Client: The target is the bacterial Ktr system potassium uptake protein A.

Target sequence: MKSILIIGLGRFGRHIAMKLDELHHHVMAVDKEDTRVDAVLPFVTNAQIGDATNEDFLGSLGVGNFDVCIVAIGDNFQNSLEVTSLLKELGAKMVVSRAARDVHAKFLLRNGADEIVYPERQLADWVAIRYSADHIFDYIELDEEHAIFEISIPGEWIGKTIGQLDIRKKYNVNIMALKTNDIMNLKISSDTQLLKDSTMLVLGETKHIQKCFHI

Starting binder: GPKYRKRSEEHEEERKKYYFKRNFLRVLARVILASQETADNGGTLKDVEKAMEEVLEEEKKKFTDMDVFYQIKELVKETLYDNAPYYLPNLKQ

Predicted starting complex, target first:
């Protein structure tokens, strides 16, 4: 169990906070926008509304007491650099900063980041090897080899039944559920038809899911 | 100064629903995998039920709220049995 500070609660910061909470870590979340803070309150230990570029505010959080401080600011190059530099000056133990571009990453490392996370590059590398971009909506790890993926239905599967596709026999994966308009249907049979307005929850070994969906 | 925010009752309900769904899917998935392995290796319904109960006892240890665990257990068993022809096509009679 670790104590983590997250600054910036756009989509990236929110997802990190939710995952860290799922892993039973203590999360302090910070953003200047009330609506962003409100959205993460179910999933964080503590949250504050404040301007992280303000040294007095940032100092009041006790940044040296966190195991990791994550700067998840994506769209404001200047604020990202200011917060990164301030965290290091205030004694943060480990500063991990999100980079949006190559130049941004270089400046973050020069200005106090101990590590960077560059989602677009890292995701592109993963997609080129592991995932089709835009196809995966959720992921639940079961163990080192098995997972549940929420994924789009391939175009060539639309209109066919699960029995016609026979993917369990062919690929050793299961369709657990179909999700349409945020409603999950767990009643699955070989006669169930796959429709274009749905996503699938797919269960199996990660390598088998990757082979089945070419990711 | 900065505004400190705490969870409302609505936030607590959203949190409960989120983790209930994820825990249910995880437990269901583990039960499905163990049940399929048992049936695929020539197991009977009784063997599958034993494998399922072993998984459920392991998962029970990960819960602090036993009312939540027993709700998930009931729903997982219902889901497996309702869809048994699909999940367990090789089940030995």
């Amino acid at each position: 169990m670790k104590s983590i500070l997250i600054i910036g609660l756009g989509r990236f910061g929110r997802h990190i906070a939710m995952k860290l909470d799922e892993l039973h870590h203590h999360v302090m979340a910070v953003d200047k926008e009330d609506t962003r803070v409100d959205a993460v309150l179910p999933f964080v230990t503590n949250a504050q509304i404040g301007d992280a570029t303000n040294e007095d505010f940032l100092g009041s959080l006790g940044v040296g007491n966190f195991d990791v401080c994550i700067v998840a600011i994506g769209d404001n190059f200047q604020n990202s650099l200011e917060v990164t530099s301030l965290l290091k000056e205030l004694g943060a133990k480990m500063v991990v900063s999100r980079a949006a571009r190559d130049v941004h990453a270089k400046f973050l490392l020069r200005n106090g980041a101990d590590e960077i996370v560059y989602p677009e590059r890292q995701l592109a590398d993963w997609v080129a090897i592991r995932y089709s971009a835009d196809h995966i909506f959720d992921y639940i790890e079961l163990d080192e080899e098995h997972a549940i993926f929420e994924i789009s239905i391939p175009g060539e599967w639309i209109g066919k039944t699960i029995g016609q596709l026979d993917i369990r026999k062919k690929y050793n994966v299961n369709i657990m559920a179909l999700k349409t308009n945020d409603i999950m249907n767990l009643k699955i049979s070989s006669d169930t038809q796959l429709l274009k307005d749905s996503t699938m929850l797919v269960l199996g070994e990660t390598k088998h899911i990757q082979k089945c969906f070419h990711i | 100064g900065p505004k400190y925010r705490k969870r409302s009752e609505e936030h607590e309900e959203e949190r409960k629903k989120y983790y209930f769904k994820r825990n249910f899917l995880r437990v269901l998935a583990r039960v499905i995998l163990a049940s399929q392995e048992t049936a695929d290796n020539g197991g009977t319904l009784k063997d599958v039920e034993k494998a399922m109960e072993e998984v459920l006892e392991e998962e029970k240890k990960k819960f602090t709220d036993m009312d939540v665990f027993y709700q998930i257990k009931e729903l997982v068993k219902e889901t497996l049995y309702d869809n048994a022809p699909y999940y367990l096509p090789n089940l030995k009679q």

Consultant: Every structure and binding effect discussed here is a computed prediction rather than a measurement.

Client: Binder Arg5 forms salt bridges with target Asp34 and Asp38, lies against Val37, Leu41 and Ile49, and hydrogen-bonds backbone to backbone with Ala47. Is Arg5 to Tyr predicted to bind more strongly than the starting design?

Consultant: Yes, stronger in the model. Tyrosine gives up the salt bridges but keeps the backbone bond and the nonpolar contacts, adding one with target Ala47. A ring may suit this hydrophobic patch, although hydrogen bonds from binder Arg7, His11 and Arg15 are lost. This mutant becomes the running best.

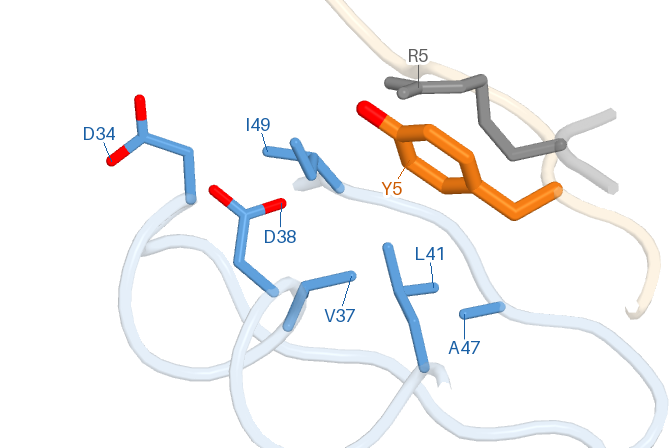
Arg5 to Tyr near target Asp34, Asp38, Leu41 and Ile49, with the old side chain gray, the new one orange and target residues blue. Throughout, dashed lines are the polar contacts of just the one model drawn; the discussion ignores those that don't recur across predictions.

Client: Binder Arg7 pairs with target Asp21 and bonds to the Val44 and Thr45 backbone. Binder Arg22 pairs with target Asp138, bonds to the Tyr139 backbone and touches Ile140. Do Arg7 to His and Arg22 to Glu compromise predicted binding?

Consultant: No, the mutant about matches the running best, which stays. Neither new residue holds a lasting contact, and the binder settles differently. That rearrangement may offset the lost salt bridges.

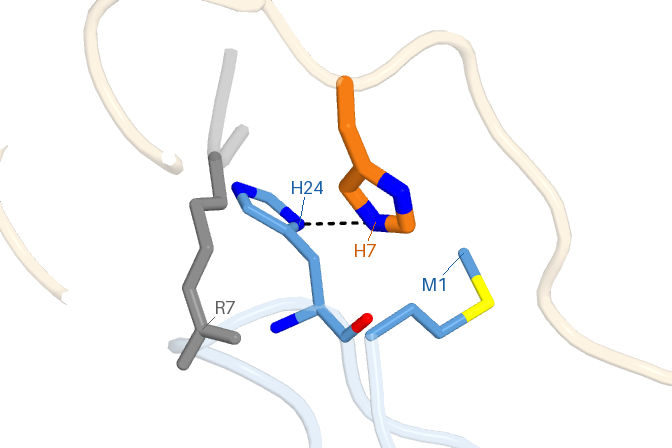
Arg7 to His near target Met1 and His24, with the old binder overlaid on the new pose.

Client: Binder Arg15 forms a salt bridge with target Asp21, and binder Leu33 rests against target His146 and Leu203. Classify Arg15 to Ala with Leu33 to Trp as affinity-enhancing, affinity-reducing or neutral.

Consultant: Predicted affinity-reducing, so both are dropped. Alanine only grazes target Pro42 and Phe43, while tryptophan keeps leucine's partners and adds Gly204. Either the missing salt bridge or the bulky ring could be responsible.

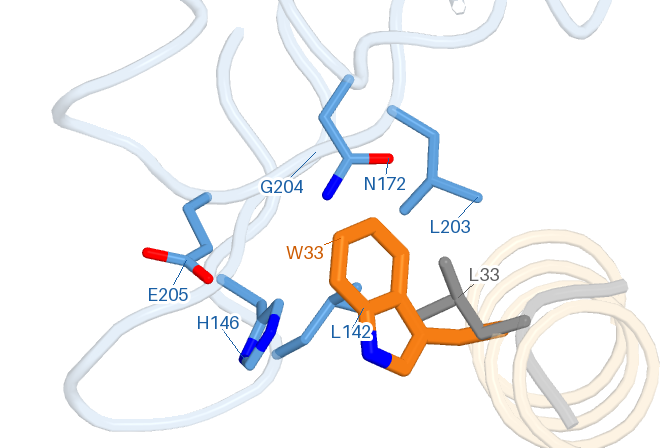
Leu33 to Trp beside target His146, Leu203 and Gly204.

Client: Binder Lys21 touches target Met184 and sits near the like charge of Lys179. Does Lys21 to Ile retain less affinity than the running best?

Consultant: No, it is expected to retain about the same, and is not kept. Isoleucine removes the charge but hardly reaches target Met184, so the two effects may cancel.

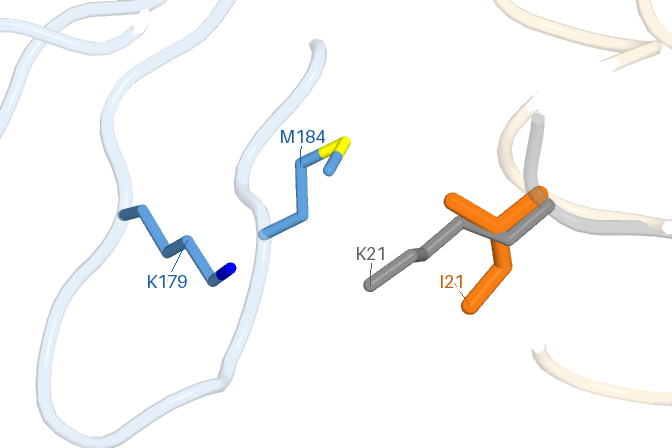
Lys21 to Ile near target Lys179 and Met184.

Client: Binder Tyr87 hydrogen-bonds to the target's Met176 backbone and, through its own backbone, to Arg168. How does Tyr87 to Gln look for binding?

Consultant: Unremarkable, with predicted binding about unchanged. Glutamine keeps the target Arg168 bond and finds Asn174 and the Ile175 backbone, while binder Gln36 loses its bond to Asn174. This looks like an even trade of polar contacts, and Tyr87 stays.

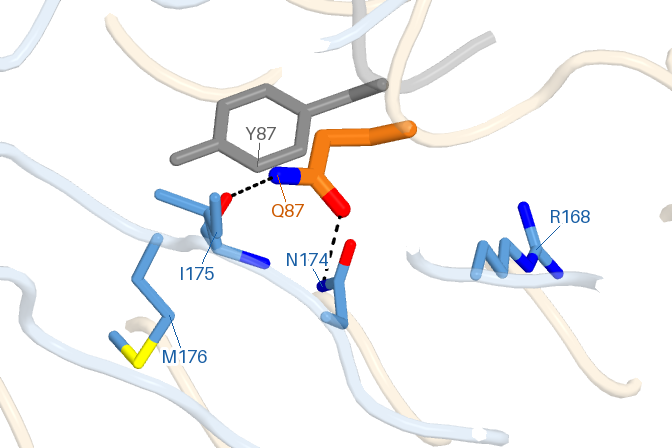
Tyr87 to Gln among target Arg168, Asn174, Ile175 and Met176.

Client: In the binder's first helix, Leu28 touches target Met176, and Ala29 nestles among Leu142, Ile148, Met176 and Leu203. Is Leu28 to Tyr with Ala29 to Gly a stronger binder?

Consultant: Yes, it is predicted stronger, and both enter the running best. Tyrosine stays on target Met176, while glycine only brushes the surface. Binder Arg30, Thr79 and Tyr87 gain contacts with target Leu142, Leu186 and Asn174, respectively. A larger side chain beside a smaller one may seat the helix better, but neither earns the credit alone.

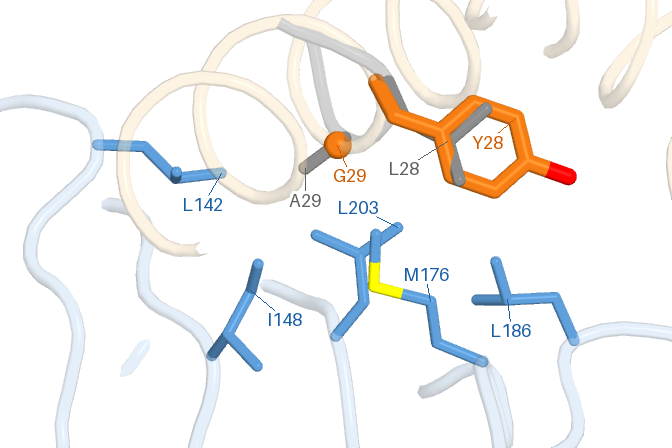
Leu28 to Tyr and Ala29 to Gly near target Leu142, Ile148, Met176 and Leu203.

Client: In the third helix, binder Thr79 touches target Leu186, while binder Tyr87 touches target Asn174 and bonds to Arg168 and the Met176 backbone. Do Thr79 to Val and Tyr87 to Trp compromise binding?

Consultant: No, the prediction roughly matches the running best, and neither is kept. Valine still meets target Leu186. Tryptophan lies against Asn174 and Met176 without tyrosine's hydrogen bonds, and binder Asp40 loses a salt bridge to target Arg168. Nonpolar contact may make up the difference.

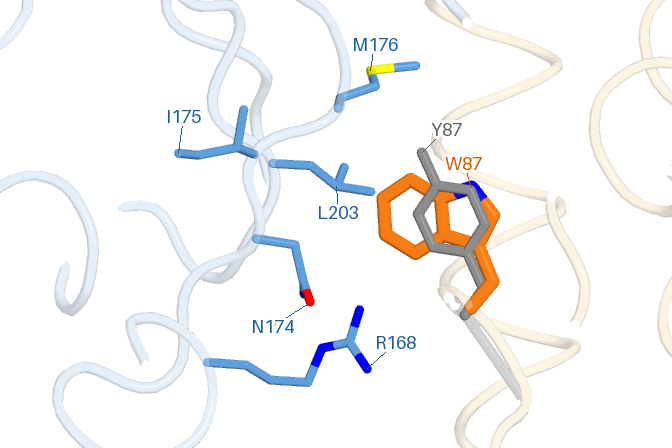
Tyr87 to Trp near target Arg168, Asn174 and Met176, with the old binder overlaid on the new pose.

Client: Binder Arg30 leans on target Leu142. How would you classify Arg30 to Phe?

Consultant: Neutral in the prediction, so Arg30 stays. Phenylalanine touches target Leu142 and Asp143. Arginine's long carbon chain probably supplies enough nonpolar surface already.

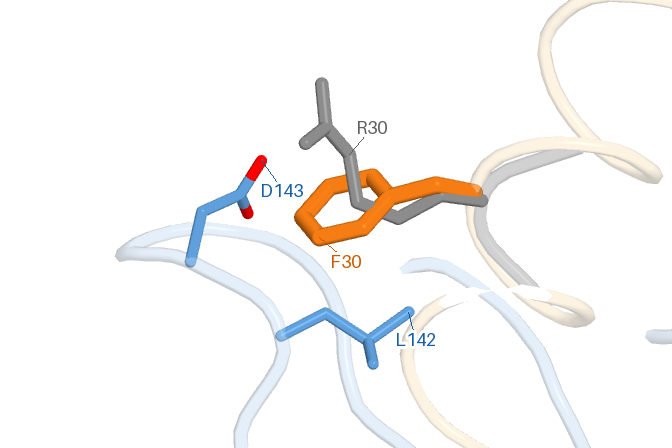
Arg30 to Phe beside target Leu142 and Asp143, with the old binder overlaid on the new pose.

Client: Binder His11 has no persistent target partner, and binder Lys21 remains near target Lys179. Does His11 to Thr with Lys21 to Glu retain less affinity?

Consultant: No, it is predicted to hold more, and both join the running best. The binder repositions, with neither new residue making a stable contact. Reversing the charge near target Lys179 might help, but merely removing it with isoleucine did not, and threonine's share is unknown.

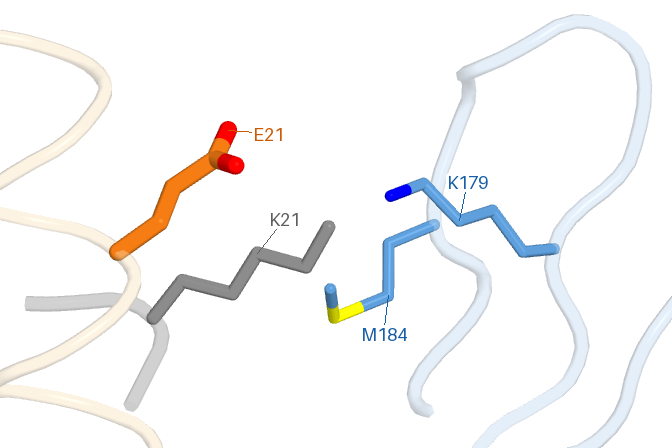
Lys21 to Glu near target Lys179 and Met184.

Client: Binder Leu33 touches target His146 and Leu203. Binder Tyr86 lies against target Ile162, Ile188 and Ser189, bonding to the Ile175 backbone and, through its own backbone, to Arg168. How does Leu33 to Tyr with Tyr86 to Phe look?

Consultant: Poor; predicted binding deteriorates, and both are discarded. Tyr33 loses target Leu203. Phe86 adds Ser190 but lacks the hydroxyl for bonding to Ile175. Either loss could matter, and this is another setback involving a large ring at position 33.

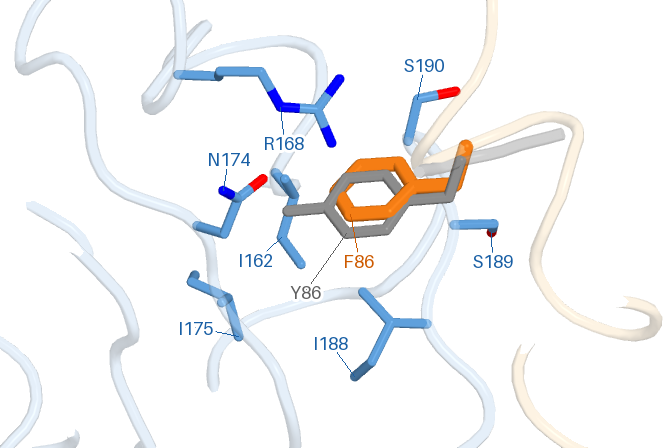
Tyr86 to Phe among target Ile162, Ile175, Ile188 and Ser190.

Client: With binder Tyr86 back in that pocket, is Tyr86 to His alone a stronger binder?

Consultant: No, about equivalent in the model, so tyrosine stays. Histidine keeps the target Ile175 backbone bond and the Ile188 contact but loses the rest. A ring that can donate a hydrogen bond seems sufficient.

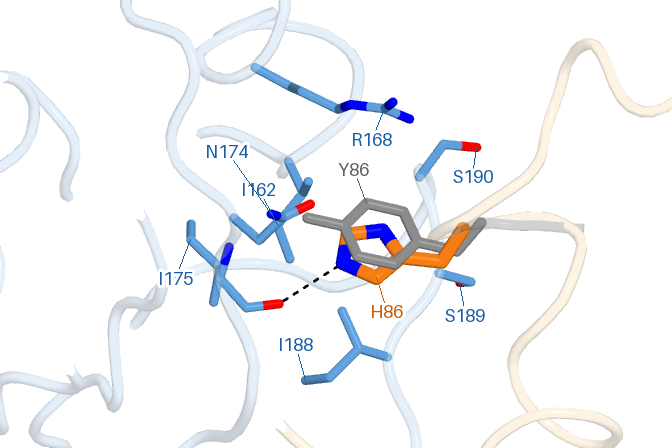
Tyr86 to His among target Ile162, Ile175 and Ile188.

Client: Binder Arg22 engages target Asp138, Tyr139 and Ile140, and binder Tyr86 spans target Ile162, Ile175 and Ile188. Do Arg22 to Lys and Tyr86 to Asn compromise binding?

Consultant: Yes, they compromise predicted binding and are dropped. Lysine loses only the target Tyr139 backbone bond, whereas asparagine keeps only Ile188. Since an earlier mutant tolerated glutamate at 22, the underfilled pocket at 86 is the likelier cause, though unproven.

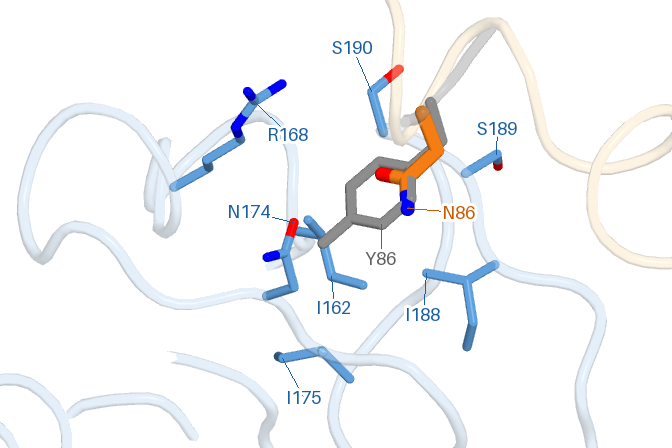
Tyr86 to Asn among target Ile162, Ile175 and Ile188.

Client: Binder Ile32 sits against target Met176 and Leu203, and binder Lys61 skims target Met94. How do you classify Ile32 to Asp with Lys61 to Asn?

Consultant: Strongly affinity-reducing in the prediction, so neither is kept. Aspartate bonds to target Asn174 and still touches Leu203, but leaves Met176, as does binder Leu25. Asn61 remains marginal. Placing a charge against a hydrophobic patch is the probable cost.

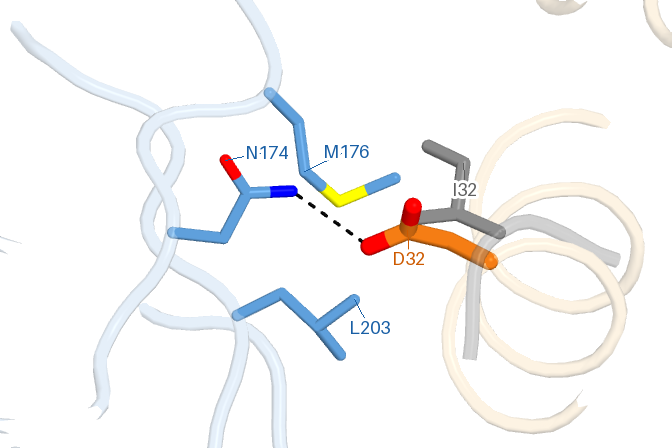
Ile32 to Asp near target Asn174, Met176 and Leu203.

Client: Binder Asp65, in a loop, makes only glancing contact with target Lys2. Does Asp65 to Phe retain less affinity?

Consultant: Yes, far less is predicted, so Asp65 stays. Phenylalanine finds no consistent partner. Elsewhere salt bridges appear, while binder Thr79 and Asn83 lose target Leu186, and binder Tyr86 loses target Ile188. Local contacts don't explain the drop; perhaps aspartate shapes the loop that positions the third helix.

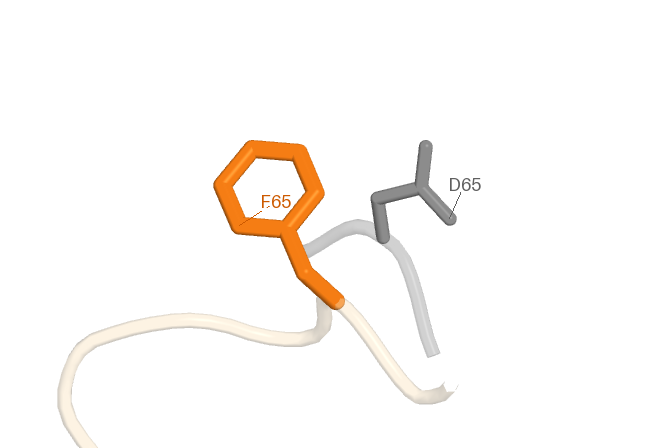
Asp65 to Phe, with the old binder overlaid on the new pose and no target residue close enough to draw.

Client: Binder Ile32 covers target Met176 and Leu203, and binder Tyr86 occupies the pocket by target Ile162 and Ile175. How does Ile32 to Tyr with Tyr86 to Leu look?

Consultant: Poor, with weaker modelled binding, and both are set aside. Tyr32 keeps isoleucine's partners and adds target Asn174. Leu86 touches Ile188, Ser189 and Ser190 but loses Ile162 and tyrosine's hydrogen bonds, and binder Tyr87 loses its bond to target Met176. Weaker anchoring there is plausible, as is crowding at 32.

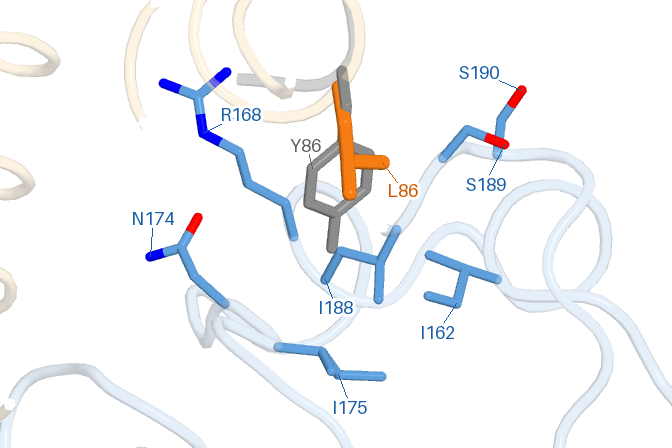
Tyr86 to Leu among target Ile162, Ile188, Ser189 and Ser190.

Client: Binder Pro89, just past the third helix, brushes target Arg168. Is Pro89 to Glu a stronger binder?

Consultant: No, it is predicted about equivalent and is not kept. Glutamate forms a salt bridge with target Arg168, but a pair at the rim may gain little over interacting with water.

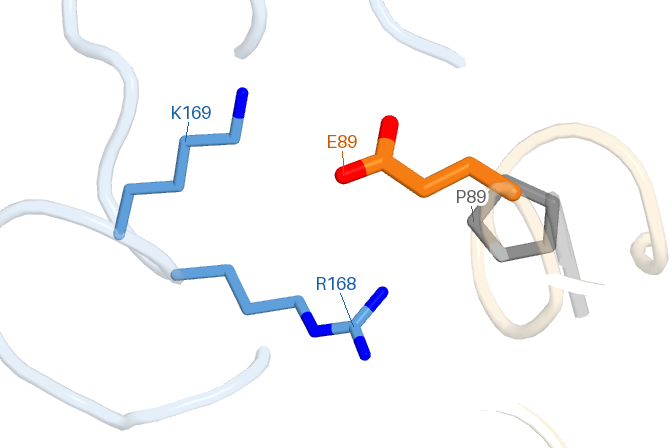
Pro89 to Glu near target Arg168 and Lys169.

Client: Binder Leu33 meets target His146 and Leu203, and binder Tyr86 bonds to the target's Ile175 backbone beside Ile162 and Ile188. Do Leu33 to Val and Tyr86 to Trp compromise binding?

Consultant: No, the prediction about matches the running best, which stands. Valine keeps leucine's partners. Tryptophan loses the target Ile175 bond but extends its contact to Arg168 and Ser190, so broader coverage may compensate.

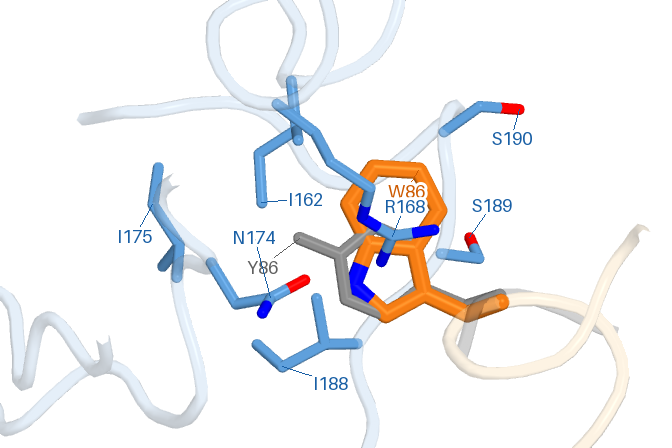
Tyr86 to Trp among target Ile162, Arg168, Ile188 and Ser190.

Client: Binder Leu33 again rests on target His146 and Leu203, and binder Pro89 grazes target Arg168. Classify Leu33 to Val with Pro89 to Ala.

Consultant: Predicted neutral, and neither is adopted. Valine preserves the contacts, while alanine has no regular partner. A smaller aliphatic residue seems adequate at 33, and position 89 appears to contribute little.

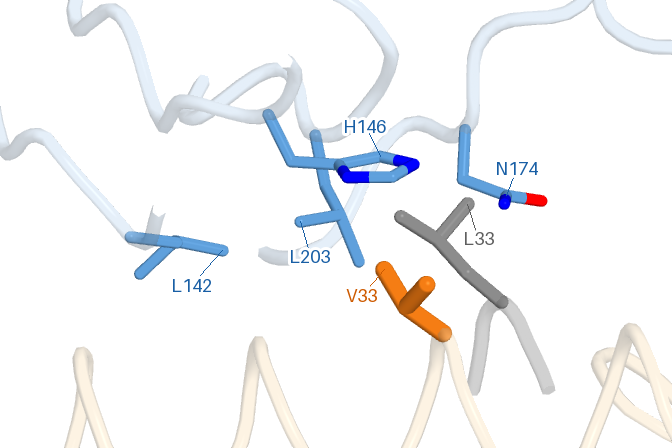
Leu33 to Val near target His146 and Leu203.

Client: Which design is best overall?

Consultant: The one combining Arg5 to Tyr, His11 to Thr, Lys21 to Glu, Leu28 to Tyr and Ala29 to Gly. It is predicted to bind far better than the start, with a confidently modelled interface, although Tyr5 is no longer among its contacts.

Final binder: GPKYYKRSEETEEERKKYYFERNFLRVYGRVILASQETADNGGTLKDVEKAMEEVLEEEKKKFTDMDVFYQIKELVKETLYDNAPYYLPNLKQ

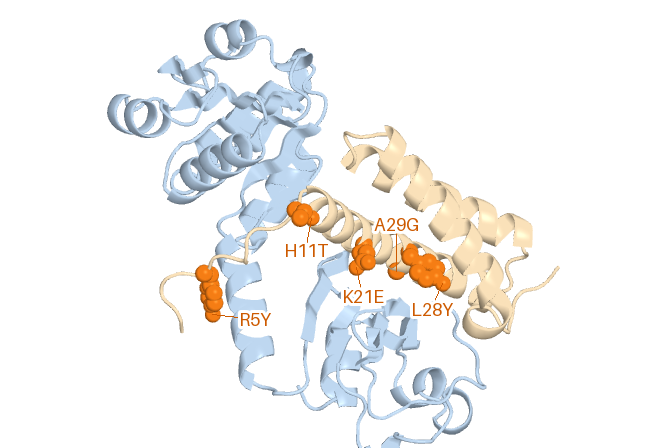
The final complex, with the target pale blue, the binder pale orange and side chains that differ from the start as orange spheres.

Client: What does this target want from a binder?

Consultant: The predictions favor a hydrophobic first-helix face, with binder Phe24, Leu25, Tyr28, Ile32 and Leu33 covering target Ile140, Met176, Leu186, Leu201 and Leu203. They favor isoleucine at 32, leucine or valine at 33, glycine at 29 paired with tyrosine at 28, and glutamate at 21 paired with threonine at 11. Binder Arg22 and Gln36 add polar contacts with target Asp138 and Asn174.

On the third helix, binder Asn83, Tyr86 and Tyr87 hydrogen-bond to the target backbone. Position 86 does best with a ring that bonds to target Ile175 or covers the pocket broadly: tyrosine, histidine or tryptophan. Positions 30, 87 and 89 appear tolerant.

The predictions argue against replacing binder Asp65 with phenylalanine. With less certainty, because these came in pairs, they also argue against aspartate or tyrosine at 32, large rings at 33, and phenylalanine, leucine or asparagine at 86.